Reading an antibody interface on YfcL, one variant at a time

The starting design is an antibody Fv that lies across helices of the YfcL protein from Alteromonadaceae, mostly through its heavy chain. Every structure and binding effect described here comes from computation, not experiment.

Target: MCESVNSDVAKQKFDDFVDATQAYLDGVVVYGNDQELFIASYLTGHFSLVGSNALGLDDYSLAALNRYMLESLEKAYANNEVQGQDQVQVSALWQRLFVEADVLA

Starting design: VH: QVQLVQSGAEVKKPGSSVKVSCKASGGIFPNSFIGWVRQAPGQGLEWMGVINLPFETTDYPQRFQGRVTITADESTATAYMELRSLRSDDTAVYYCARISQNRRLGKLSVYWGQGTLVTVSS VL: DIQMTQSPSSLSASVGDRVTITCRASDMIGNSLNWYQHKPGEAPKLLIYSASTLETGVPSRFSGSGSGTDFTLTINNLQPEDFATYYCQQDNGPPSSFGGGTKVEIK

The predicted pose of the binder on its target:
Amino acid sequence: MCESVNSDVAKQKFDDFVDATQAYLDGVVVYGNDQELFIASYLTGHFSLVGSNALGLDDYSLAALNRYMLESLEKAYANNEVQGQDQVQVSALWQRLFVEADVLA
Amino acid sequence: QVQLVQSGAEVKKPGSSVKVSCKASGGIFPNSFIGWVRQAPGQGLEWMGVINLPFETTDYPQRFQGRVTITADESTATAYMELRSLRSDDTAVYYCARISQNRRLGKLSVYWGQGTLVTVSS
Amino acid sequence: DIQMTQSPSSLSASVGDRVTITCRASDMIGNSLNWYQHKPGEAPKLLIYSASTLETGVPSRFSGSGSGTDFTLTINNLQPEDFATYYCQQDNGPPSSFGGGTKVEIK
């Protein structure tokens, strides 16, 4: 009973964060400049994959989501998928978006 | 649900500037876009510009480029629109709006401030 | 910047009428077109987004159509609360812009 209620709350927080984050990233298509669109689109690819994997594992921890995101980005940076300056911007954007996760909780 | 509360009405002289504030309720500024729109008496709605909060970048239509500055202060959860070199035809109600657009879900949400009347007269 | 040409600028209608408002973009905007209702003393109210999608709580007598450059808002069975000014807005990349508005007045 108590674990079921806590699981529902955790799932709701996870879903709320994912929805809010997707809504912001999609908005960059409309209101962002070319560099912002590139950074946001790159992050969206990682976020979609990581979010899908979390759902497949029934892991609704926002802390775990953040770890998976950081691991995913670090792996991509190690493979030189984006330039170093772009890496900084992608990481900064993720950190800025994830701060909202704590606030939404 | 974020509500936006704007600063009160202002009366300004031509040539001066005005800075209208737009505060997110609850003291928390969501990651989103904050747009500004005005309506002069007897005129239509006019887009003034937008700030991208996470990037802290702005975009303005050509007619306002150089006269408008949109900023945000995350510590106070407040966005600002400053319009300089005021003229009598800048008399209008000024609105801020939080814009949330989820193209994947096909949903647009817009949350408006209550409006701020700025009157420019000699 | 993309300009939006809206017509008519005003129209007179009676309760129960069907009214049609058009909007033309100066460049291709796909379906990135929103419709707003605006009444004096109130903030604008979103009616339709993505050219044809009704916002939650908006009566089904409102409908939107079009794509590319030509768009239409239709109000069927006009009600007393529908007397207002209507605006199209494009959001196909910055900056956004509004049409000039259509004032719908009681006949």
């Amino acid at each position: 009973m108590c674990e079921s209620v806590n699981s529902d709350v955790a799932k709701q927080k996870f879903d709320d964060f994912v929805d809010a984050t997707q809504a912001y990233l999609d908005g960059v298509v409309v209101y962002g400049n070319d560099q912002e669109l590139f950074i946001a689109s790159y992050l969206t690819g990682h976020f979609s994959l990581v979010g899908s994997n979390a759902l497949g594992l029934d892991d609704y921890s926002l802390a775990a989501l953040n770890r998976y995101m950081l691991e995913s980005l670090e792996k991509a940076y190690a493979n030189n998928e984006v330039q170093g300056q772009d890496q900084v911007q992608v990481s900064a954007l993720w950190q800025r978006l994830f701060v909202e996760a704590d606030v939404l909780a | 649900q974020v509500q936006l509360v704007q600063s009160g009405a202002e009366v300004k002289k031509p040539g001066s500037s005005v800075k209208v504030s737009c505060k997110a309720s609850g003291g928390i500024f969501p990651n989103s876009f904050i747009g500004w729109v005005r309506q002069a008496p007897g005129q239509g709605l006019e887009w003034m510009g937008v700030i991208n909060l996470p990037f802290e970048t702005t975009d303005y239509p050509q007619r306002f480029q150089g006269r408008v500055t949109i900023t945000a202060d995350e510590s106070t959860a407040t966005a600002y629109m400053e319009l300089r070199s005021l003229r009598s035809d800048d008399t209008a109600v000024y609105y801020c709006a939080r814009i949330s657009q989820n193209r994947r879900l096909g949903k647009l949400s817009v949350y408006w401030g209550q409006g701020t009347l700025v009157t420019v007269s000699s | 910047d993309i300009q939006m040409t809206q017509s008519p600028s005003s129209l007179s209608a009676s309760v129960g009428d069907r009214v049609t408002i058009t909007c033309r973009a100066s460049d291709m905007i796909g379906n990135s077109l929103n419709w707003y209702q605006h009444k004096p003393g109130e903030a604008p109210k979103l009616l339709i987004y993505s050219a044809s999608t009704l916002e939650t709580g908006v009566p089904s007598r409102f409908s939107g159509s079009g794509s590319g450059t030509d768009f239409t808002l239709t109000i069927n069975n006009l009600q007393p609360e529908d007397f207002a000014t209507y605006y199209c807005q494009q959001d196909n990349g910055p900056p956004s812009s509004f049409g000039g508005g259509t004032k719908v007045e009681i006949k």

Binder residues carry H: or L: for the heavy or light chain and are numbered sequentially along each; target residues have no prefix. H:Phe33 rests against Tyr24, Gly27, Val28 and Tyr31, and H:Phe55 against Tyr24, Glu36, Ile39 and Leu93. H:Asn31 hydrogen-bonds to Glu100, H:Glu56 forms a salt bridge with Arg96, and the light chain meets Val30 and Tyr31. Each variant is built on and compared with the baseline, the best design so far, which changes only when a variant beats it.

What does H:Leu53→Ile + H:Asn102→Leu + H:Arg103→Gly + H:Arg104→Leu do? It is predicted to weaken binding. H:Gly103 keeps the backbone hydrogen bond to Asp26 but has no side chain to lie against Asp26 and Val29, while H:Leu102 merely preserves the contact with Ala23. H:Asn31 also loses its bonds to Glu100. Removing two arginines near an acidic residue may contribute.

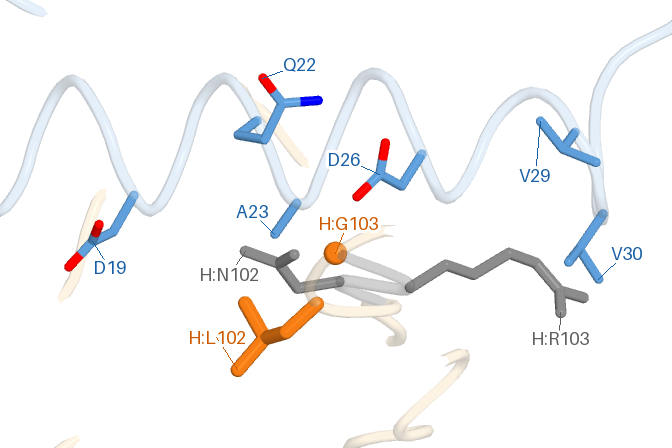
H:Asn102→Leu and H:Arg103→Gly near Ala23, Asp26 and Val29, with old side chains gray, new ones orange and target residues blue. Throughout, dashed lines are the polar contacts of just the one model drawn; the text follows the consensus of the predictions, so the two can differ.

How does H:Asn31→Phe + H:Asn102→Tyr fare? It is far inferior by the score. In the first heavy-chain loop, H:Phe31 reaches Phe17 and Ala20 but gives up the hydrogen bonds to Glu100, which now has H:Glu74, another negative charge, nearby. H:Tyr102 still touches Ala23. The added nonpolar contact seems a poor exchange for the polar bonds.

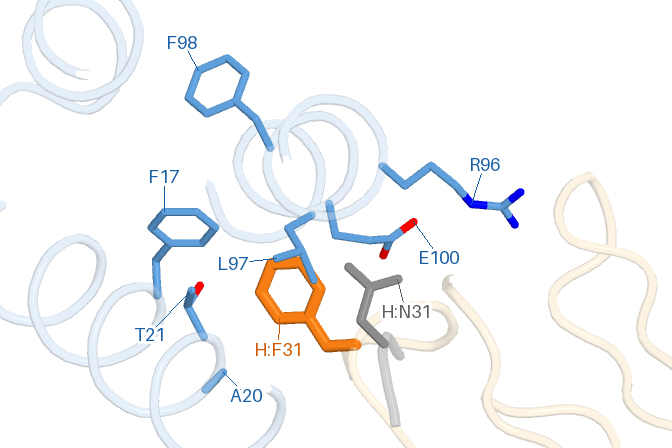
H:Asn31→Phe among Phe17, Ala20, Leu97 and Glu100.

And H:Asn31→Asp + H:Gln101→Trp? This pair is predicted to weaken binding greatly. H:Asp31 gains a salt bridge to Arg96, but sits beside Glu100, so a hydrogen-bonding partner becomes a like charge. H:Trp101 contacts Asp26 instead of Val30, and the backbone bond from L:Gly93 to Val30 disappears. A further salt bridge, from H:Arg103 to Asp26, does not compensate.

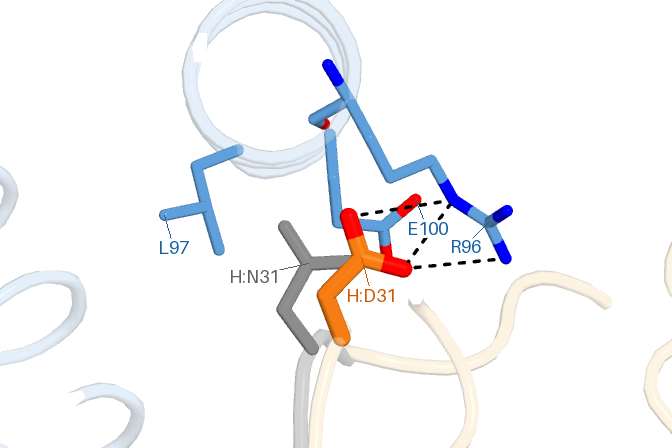
H:Asn31→Asp beside Arg96, Leu97 and Glu100.

What follows from H:Asn31→Glu + H:Phe33→Met? The score puts it far below the baseline. The complex cannot be modelled reliably, so the new contacts are unknown. Plausible causes are an acid placed near Glu100 and the loss of the flat ring between Tyr24 and Tyr31.

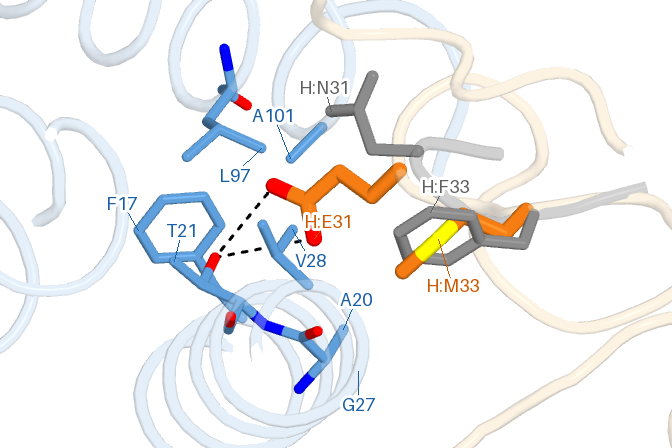
H:Asn31→Glu and H:Phe33→Met, with Ala20, Gly27, Val28 and Leu97.

What comes of H:Pro30→Ile + H:Pro54→Gly + H:Ser100→Lys + L:Asp91→Glu? This variant is predicted to strengthen binding and becomes the baseline. H:Ile30 lies against Arg96 and Val99 and bonds to Glu100 through its backbone, where proline hardly made contact. H:Lys100, in the third heavy-chain loop, forms a salt bridge with Asp19, and the longer L:Glu91 hydrogen-bonds to Tyr31. These gains apparently outweigh the packing surrendered by H:Gly54 and some lost hydrogen bonds, though no replacement can be credited alone.

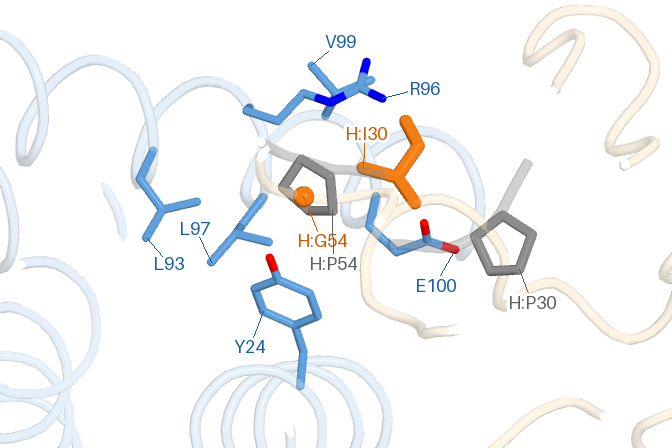
H:Pro54→Gly and H:Pro30→Ile near Tyr24, Arg96, Val99 and Glu100.

Where does H:Arg104→Lys + L:Glu91→Gln stand? It is inferior by the score. L:Gln91 keeps both the Val30 contact and the bond to Tyr31, and H:Lys104 stays at the fringe. L:Pro94 slips off Tyr31, but otherwise the contacts offer little explanation.

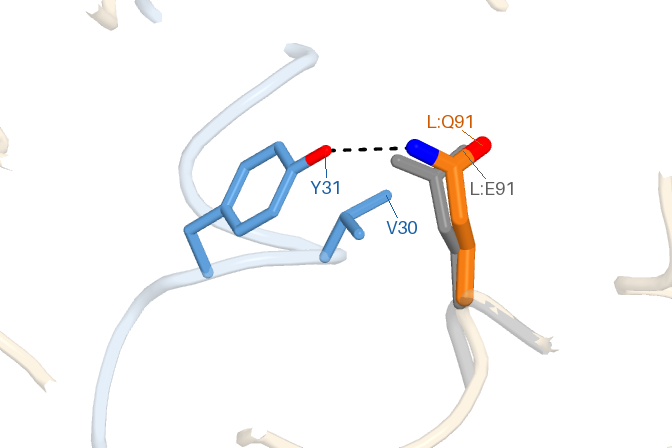
L:Glu91→Gln beside Val30 and Tyr31.

What is the effect of H:Gly54→Glu + H:Asn102→Arg? Predicted binding is much weaker. Both residues gain salt bridges, H:Glu54 with Arg96 and H:Arg102 with Asp19. However, H:Glu54 and H:Glu74 both sit near Glu100, and the first heavy-chain loop loses contacts with Ala20 and Val99. Repulsion and crowding may cost more than the bridges provide.

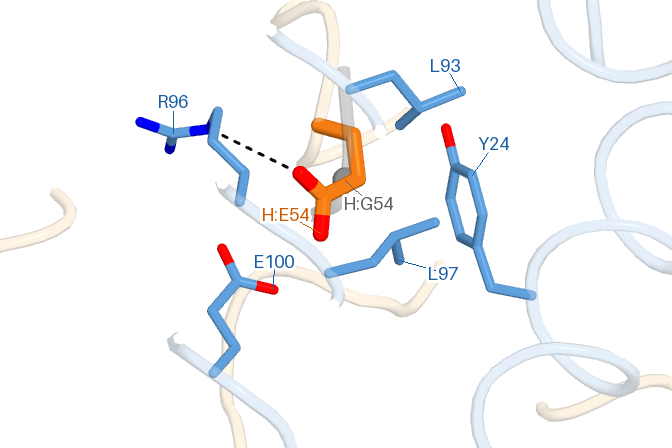
H:Gly54→Glu among Tyr24, Leu93, Arg96 and Glu100.

How about H:Glu56→Arg + L:Gly93→Thr? It is superior by the score, and both replacements are carried forward. The charge reversal in the second heavy-chain loop trades a salt bridge with Arg96 for one with Glu100, and H:Arg56 still lies against Arg96 despite their like charges. H:Ile28 gains Phe17, and H:Ile30 shifts from Val99 to Ala101. Since L:Thr93 makes no lasting contact, the arginine is the likelier cause, though it is not tested alone.

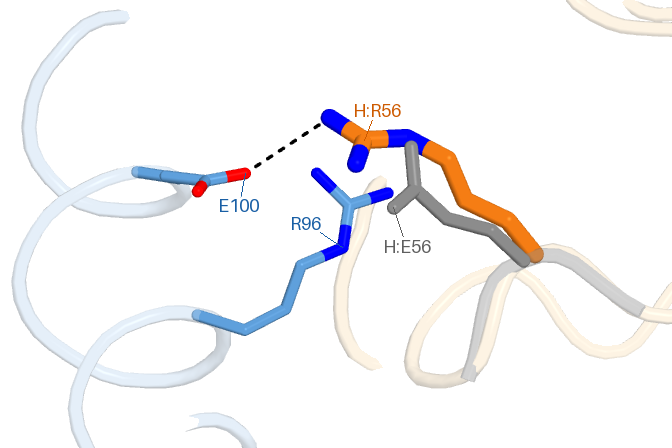
H:Glu56→Arg beside Arg96 and Glu100.

What happens with H:Ile30→Pro + H:Asn31→Asp + H:Arg56→Asp + H:Thr57→Ser? The variant is predicted to weaken binding sharply. H:Pro30 only grazes the target, and neither aspartate holds a contact. That removes the Glu100 salt bridge and the bonds that H:Asn31 makes in this baseline, to Thr21 and the Leu97 backbone. H:Ser57 still bonds to Glu36 but packs less. Acids again seem ill suited to the surroundings of Glu100.

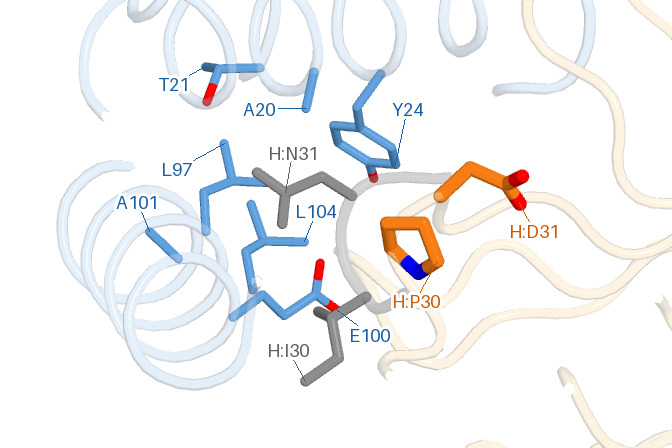
H:Asn31→Asp and H:Ile30→Pro near Thr21, Leu97, Glu100 and Ala101.

How does H:Phe33→Arg + H:Val50→Lys + H:Gly54→Arg + H:Phe55→Tyr compare? By the score, it is greatly inferior. No dependable binding arrangement emerges. H:Phe33 and H:Val50 ordinarily press on Tyr31, and H:Phe55 on Val28, Ile39 and Leu93, so the likely problem is charged and polar groups forced into a largely nonpolar centre.

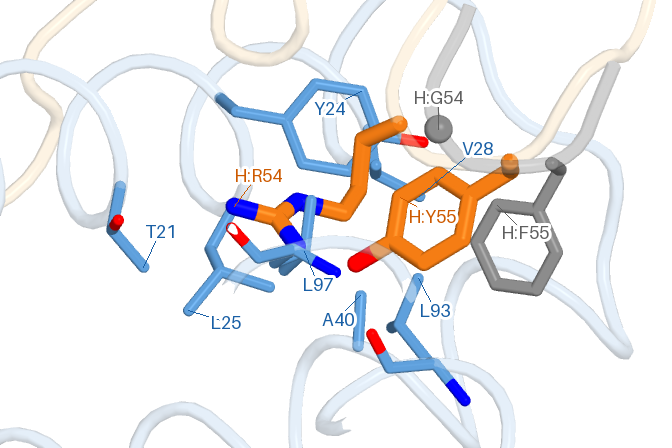
H:Gly54→Arg and H:Phe55→Tyr laid onto the baseline's pose, near Tyr24, Val28 and Leu93.

What about H:Ile28→Thr + H:Ser32→Ala + H:Phe33→Pro + H:Lys100→Arg? A large weakening of binding is predicted. The model again finds no trustworthy placement. Proline cannot cover the surface that H:Phe33 covers and also constrains the backbone, making it a natural suspect, although the contacts of H:Ile28 and H:Lys100 are at stake too.

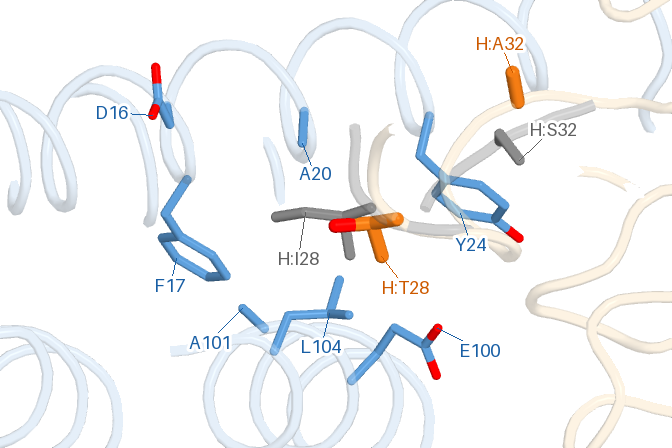
H:Ile28→Thr and H:Ser32→Ala, with Phe17, Ala20 and Tyr24.

What results from H:Ile30→Leu + H:Phe33→Leu + H:Leu53→Ile + H:Gln101→Arg? It is far inferior by the score. Its position on the target is uncertain, so the loss cannot be traced, even for H:Gln101, which normally touches Asp26, Gly27 and Val30. Still, every variant so far without an aromatic ring at H:33 shares this uncertainty, suggesting that hydrophobicity alone is insufficient there.

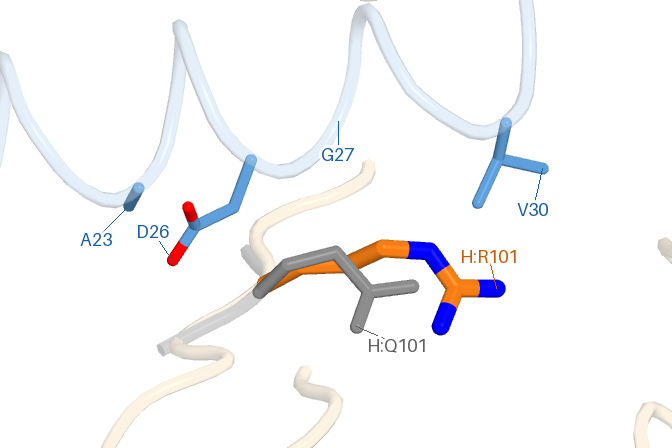
H:Gln101→Arg near Asp26, Gly27 and Val30.

What does H:Ile28→Trp + H:Ser32→Ala bring? It is predicted to weaken binding. Tryptophan keeps Phe17 and Ala20 and adds Asp16, Glu100, Ala101 and Leu104, while H:32 remains marginal. But H:Asn31 loses its bonds to Thr21 and Leu97, and H:Ile30 leaves Ala101. The bulky ring may gain its surface by displacing the loop.

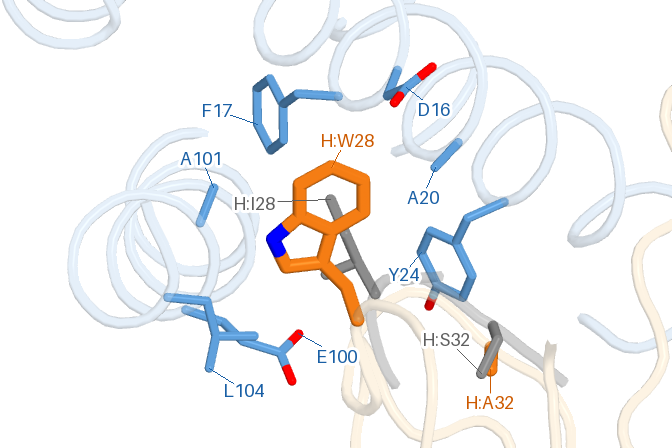
H:Ile28→Trp and H:Ser32→Ala among Phe17, Ala20, Tyr24 and Leu104.

And how does H:Ile28→Thr + L:Ser96→Asn turn out? The score finds it inferior. The smaller, more polar H:Thr28 leaves Phe17 and Ala20 for Glu100 and Leu104, and the H:Arg56 salt bridge and the bond from H:Asn31 to Leu97 vanish. A new hydrogen bond from L:Asn96 to Tyr31 does not make up the difference. Isoleucine may be the right size to hold this loop in place.

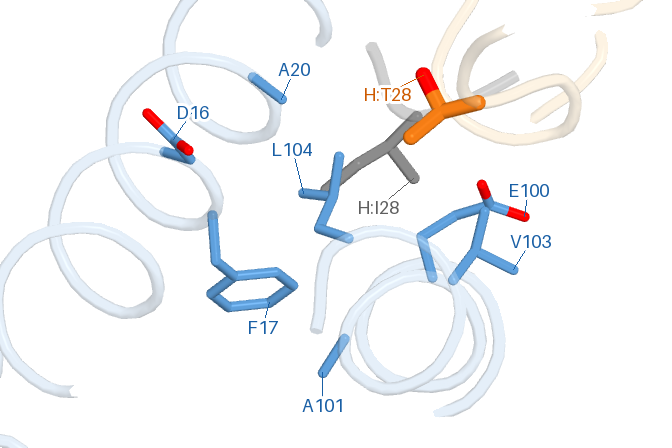
H:Ile28→Thr near Phe17, Ala20, Glu100 and Leu104.

What is the result of H:Phe33→Tyr + H:Ile99→Thr + H:Lys100→His + H:Arg103→Tyr? Predicted binding is about unchanged, and the baseline stays. H:Tyr33 retains the ring's packing and adds hydrogen bonds to the backbone of Tyr24 and Val28. Against that, H:Thr99 nearly loses Tyr31 and H:His100 lacks the Asp19 salt bridge, while H:Tyr103 keeps its hold on Asp26. Gains and losses may be cancelling.

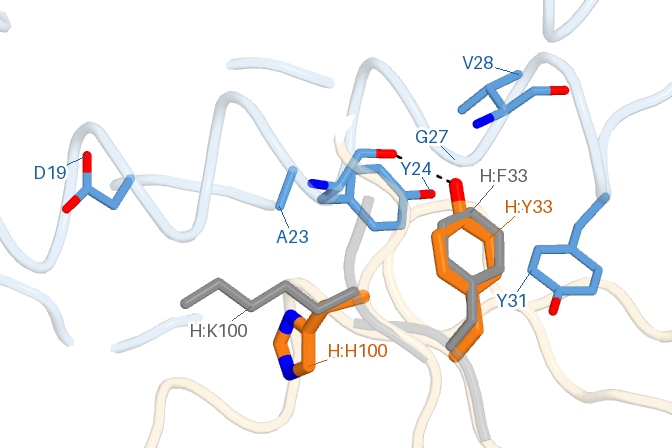
H:Phe33→Tyr and H:Lys100→His with Asp19, Tyr24, Val28 and Tyr31.

How does H:Ile30→Leu + H:Arg103→His perform? It is predicted to weaken binding considerably. H:His103 preserves the Asp26 contacts, but H:Leu30 keeps only Glu100, letting go of Arg96 and Ala101. H:Asn31 parts from Leu97, and the H:Arg56 salt bridge breaks. Leucine branches farther from the backbone than isoleucine, which may be enough to reseat the loop.

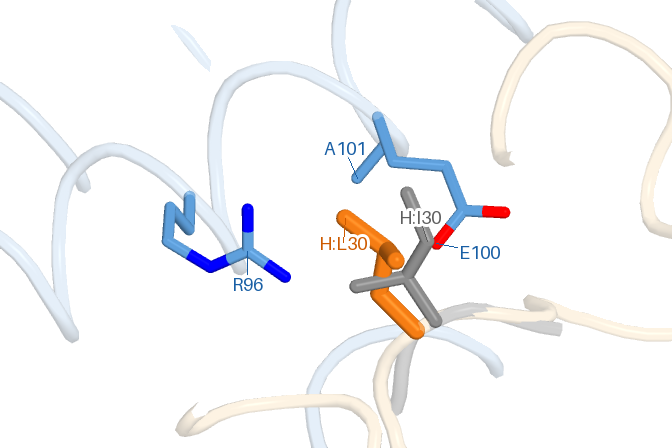
H:Ile30→Leu beside Arg96, Glu100 and Ala101.

What does the score make of H:Arg56→Ile + H:Lys100→Leu? The pair is far inferior. H:Ile56 still touches Arg96 but cannot pair with Glu100, and H:Leu100 loses both Asp19 and Ala23. Removing both positive charges from this acidic surface probably accounts for the loss, though their shares cannot be separated.

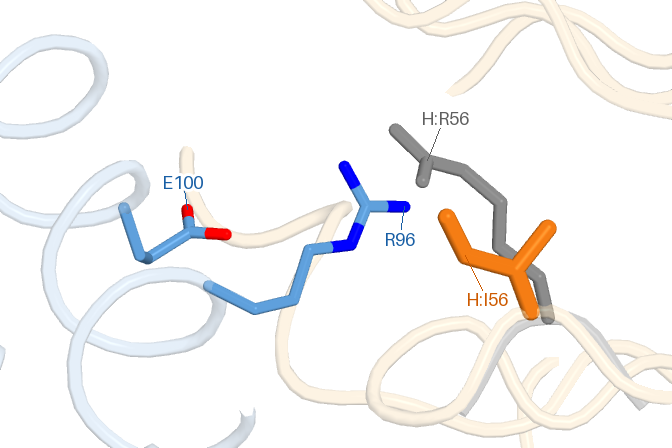
H:Arg56→Ile beside Arg96 and Glu100.

What does H:Leu53→Asn + L:Pro94→Ser change? It is predicted to strengthen binding, and it takes over as the baseline. H:Asn53 keeps the backbone bond to Arg96, and L:Ser94 touches Tyr31 as proline did. L:Glu91 now packs against Tyr31 too, while contacts from H:Asn31 to Ala20 and H:Gln101 to Val30 lapse. These small shifts do not clearly explain the gain.

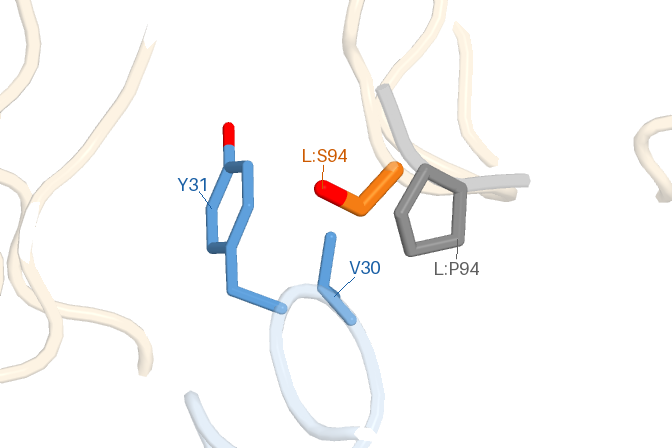
L:Pro94→Ser beside Val30 and Tyr31.

That variant is the best overall, far superior to the start by the score, and its interface is modelled with confidence. It carries H:Pro30→Ile + H:Leu53→Asn + H:Pro54→Gly + H:Glu56→Arg + H:Ser100→Lys + L:Asp91→Glu + L:Gly93→Thr + L:Pro94→Ser.

Final design: VH: QVQLVQSGAEVKKPGSSVKVSCKASGGIFINSFIGWVRQAPGQGLEWMGVINNGFRTTDYPQRFQGRVTITADESTATAYMELRSLRSDDTAVYYCARIKQNRRLGKLSVYWGQGTLVTVSS VL: DIQMTQSPSSLSASVGDRVTITCRASDMIGNSLNWYQHKPGEAPKLLIYSASTLETGVPSRFSGSGSGTDFTLTINNLQPEDFATYYCQQENTSPSSFGGGTKVEIK

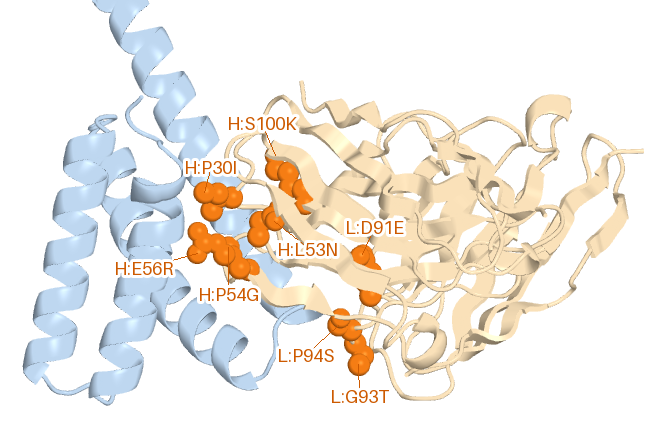
The whole final complex, with the target pale blue, the binder pale orange and side chains that differ from the start as orange spheres.

What, then, does this target want from a binder? Because replacements always come in groups, the preferences are inferences. At the centre, the predictions favor an aromatic ring at H:33, phenylalanine or perhaps tyrosine, over Tyr24, Gly27, Val28 and Tyr31. Around it, the best design keeps H:Phe55 against Ile39 and Leu93, H:Thr57 bonded to Glu36, and H:Trp47, H:Val50, H:Ile99 and L:Glu91 on Tyr31. In the first heavy-chain loop, the predictions favor isoleucine at H:28 for Phe17 and Ala20, isoleucine at H:30 for Arg96, Glu100 and Ala101, and neutral, hydrogen-bonding asparagine at H:31. They also favor glycine at H:54 and long positive side chains facing the target's acids: H:Arg56 for Glu100 and H:Lys100 for Asp19, although the latter bridge can be lost without a net cost when other positions change too.

The predictions argue against non-aromatic residues at H:33, acids near Glu100 at H:31, H:54 or H:56, and new charges in the nonpolar centre. They also disfavor extra bulk or salt bridges that come at the price of the first heavy-chain loop's existing contacts.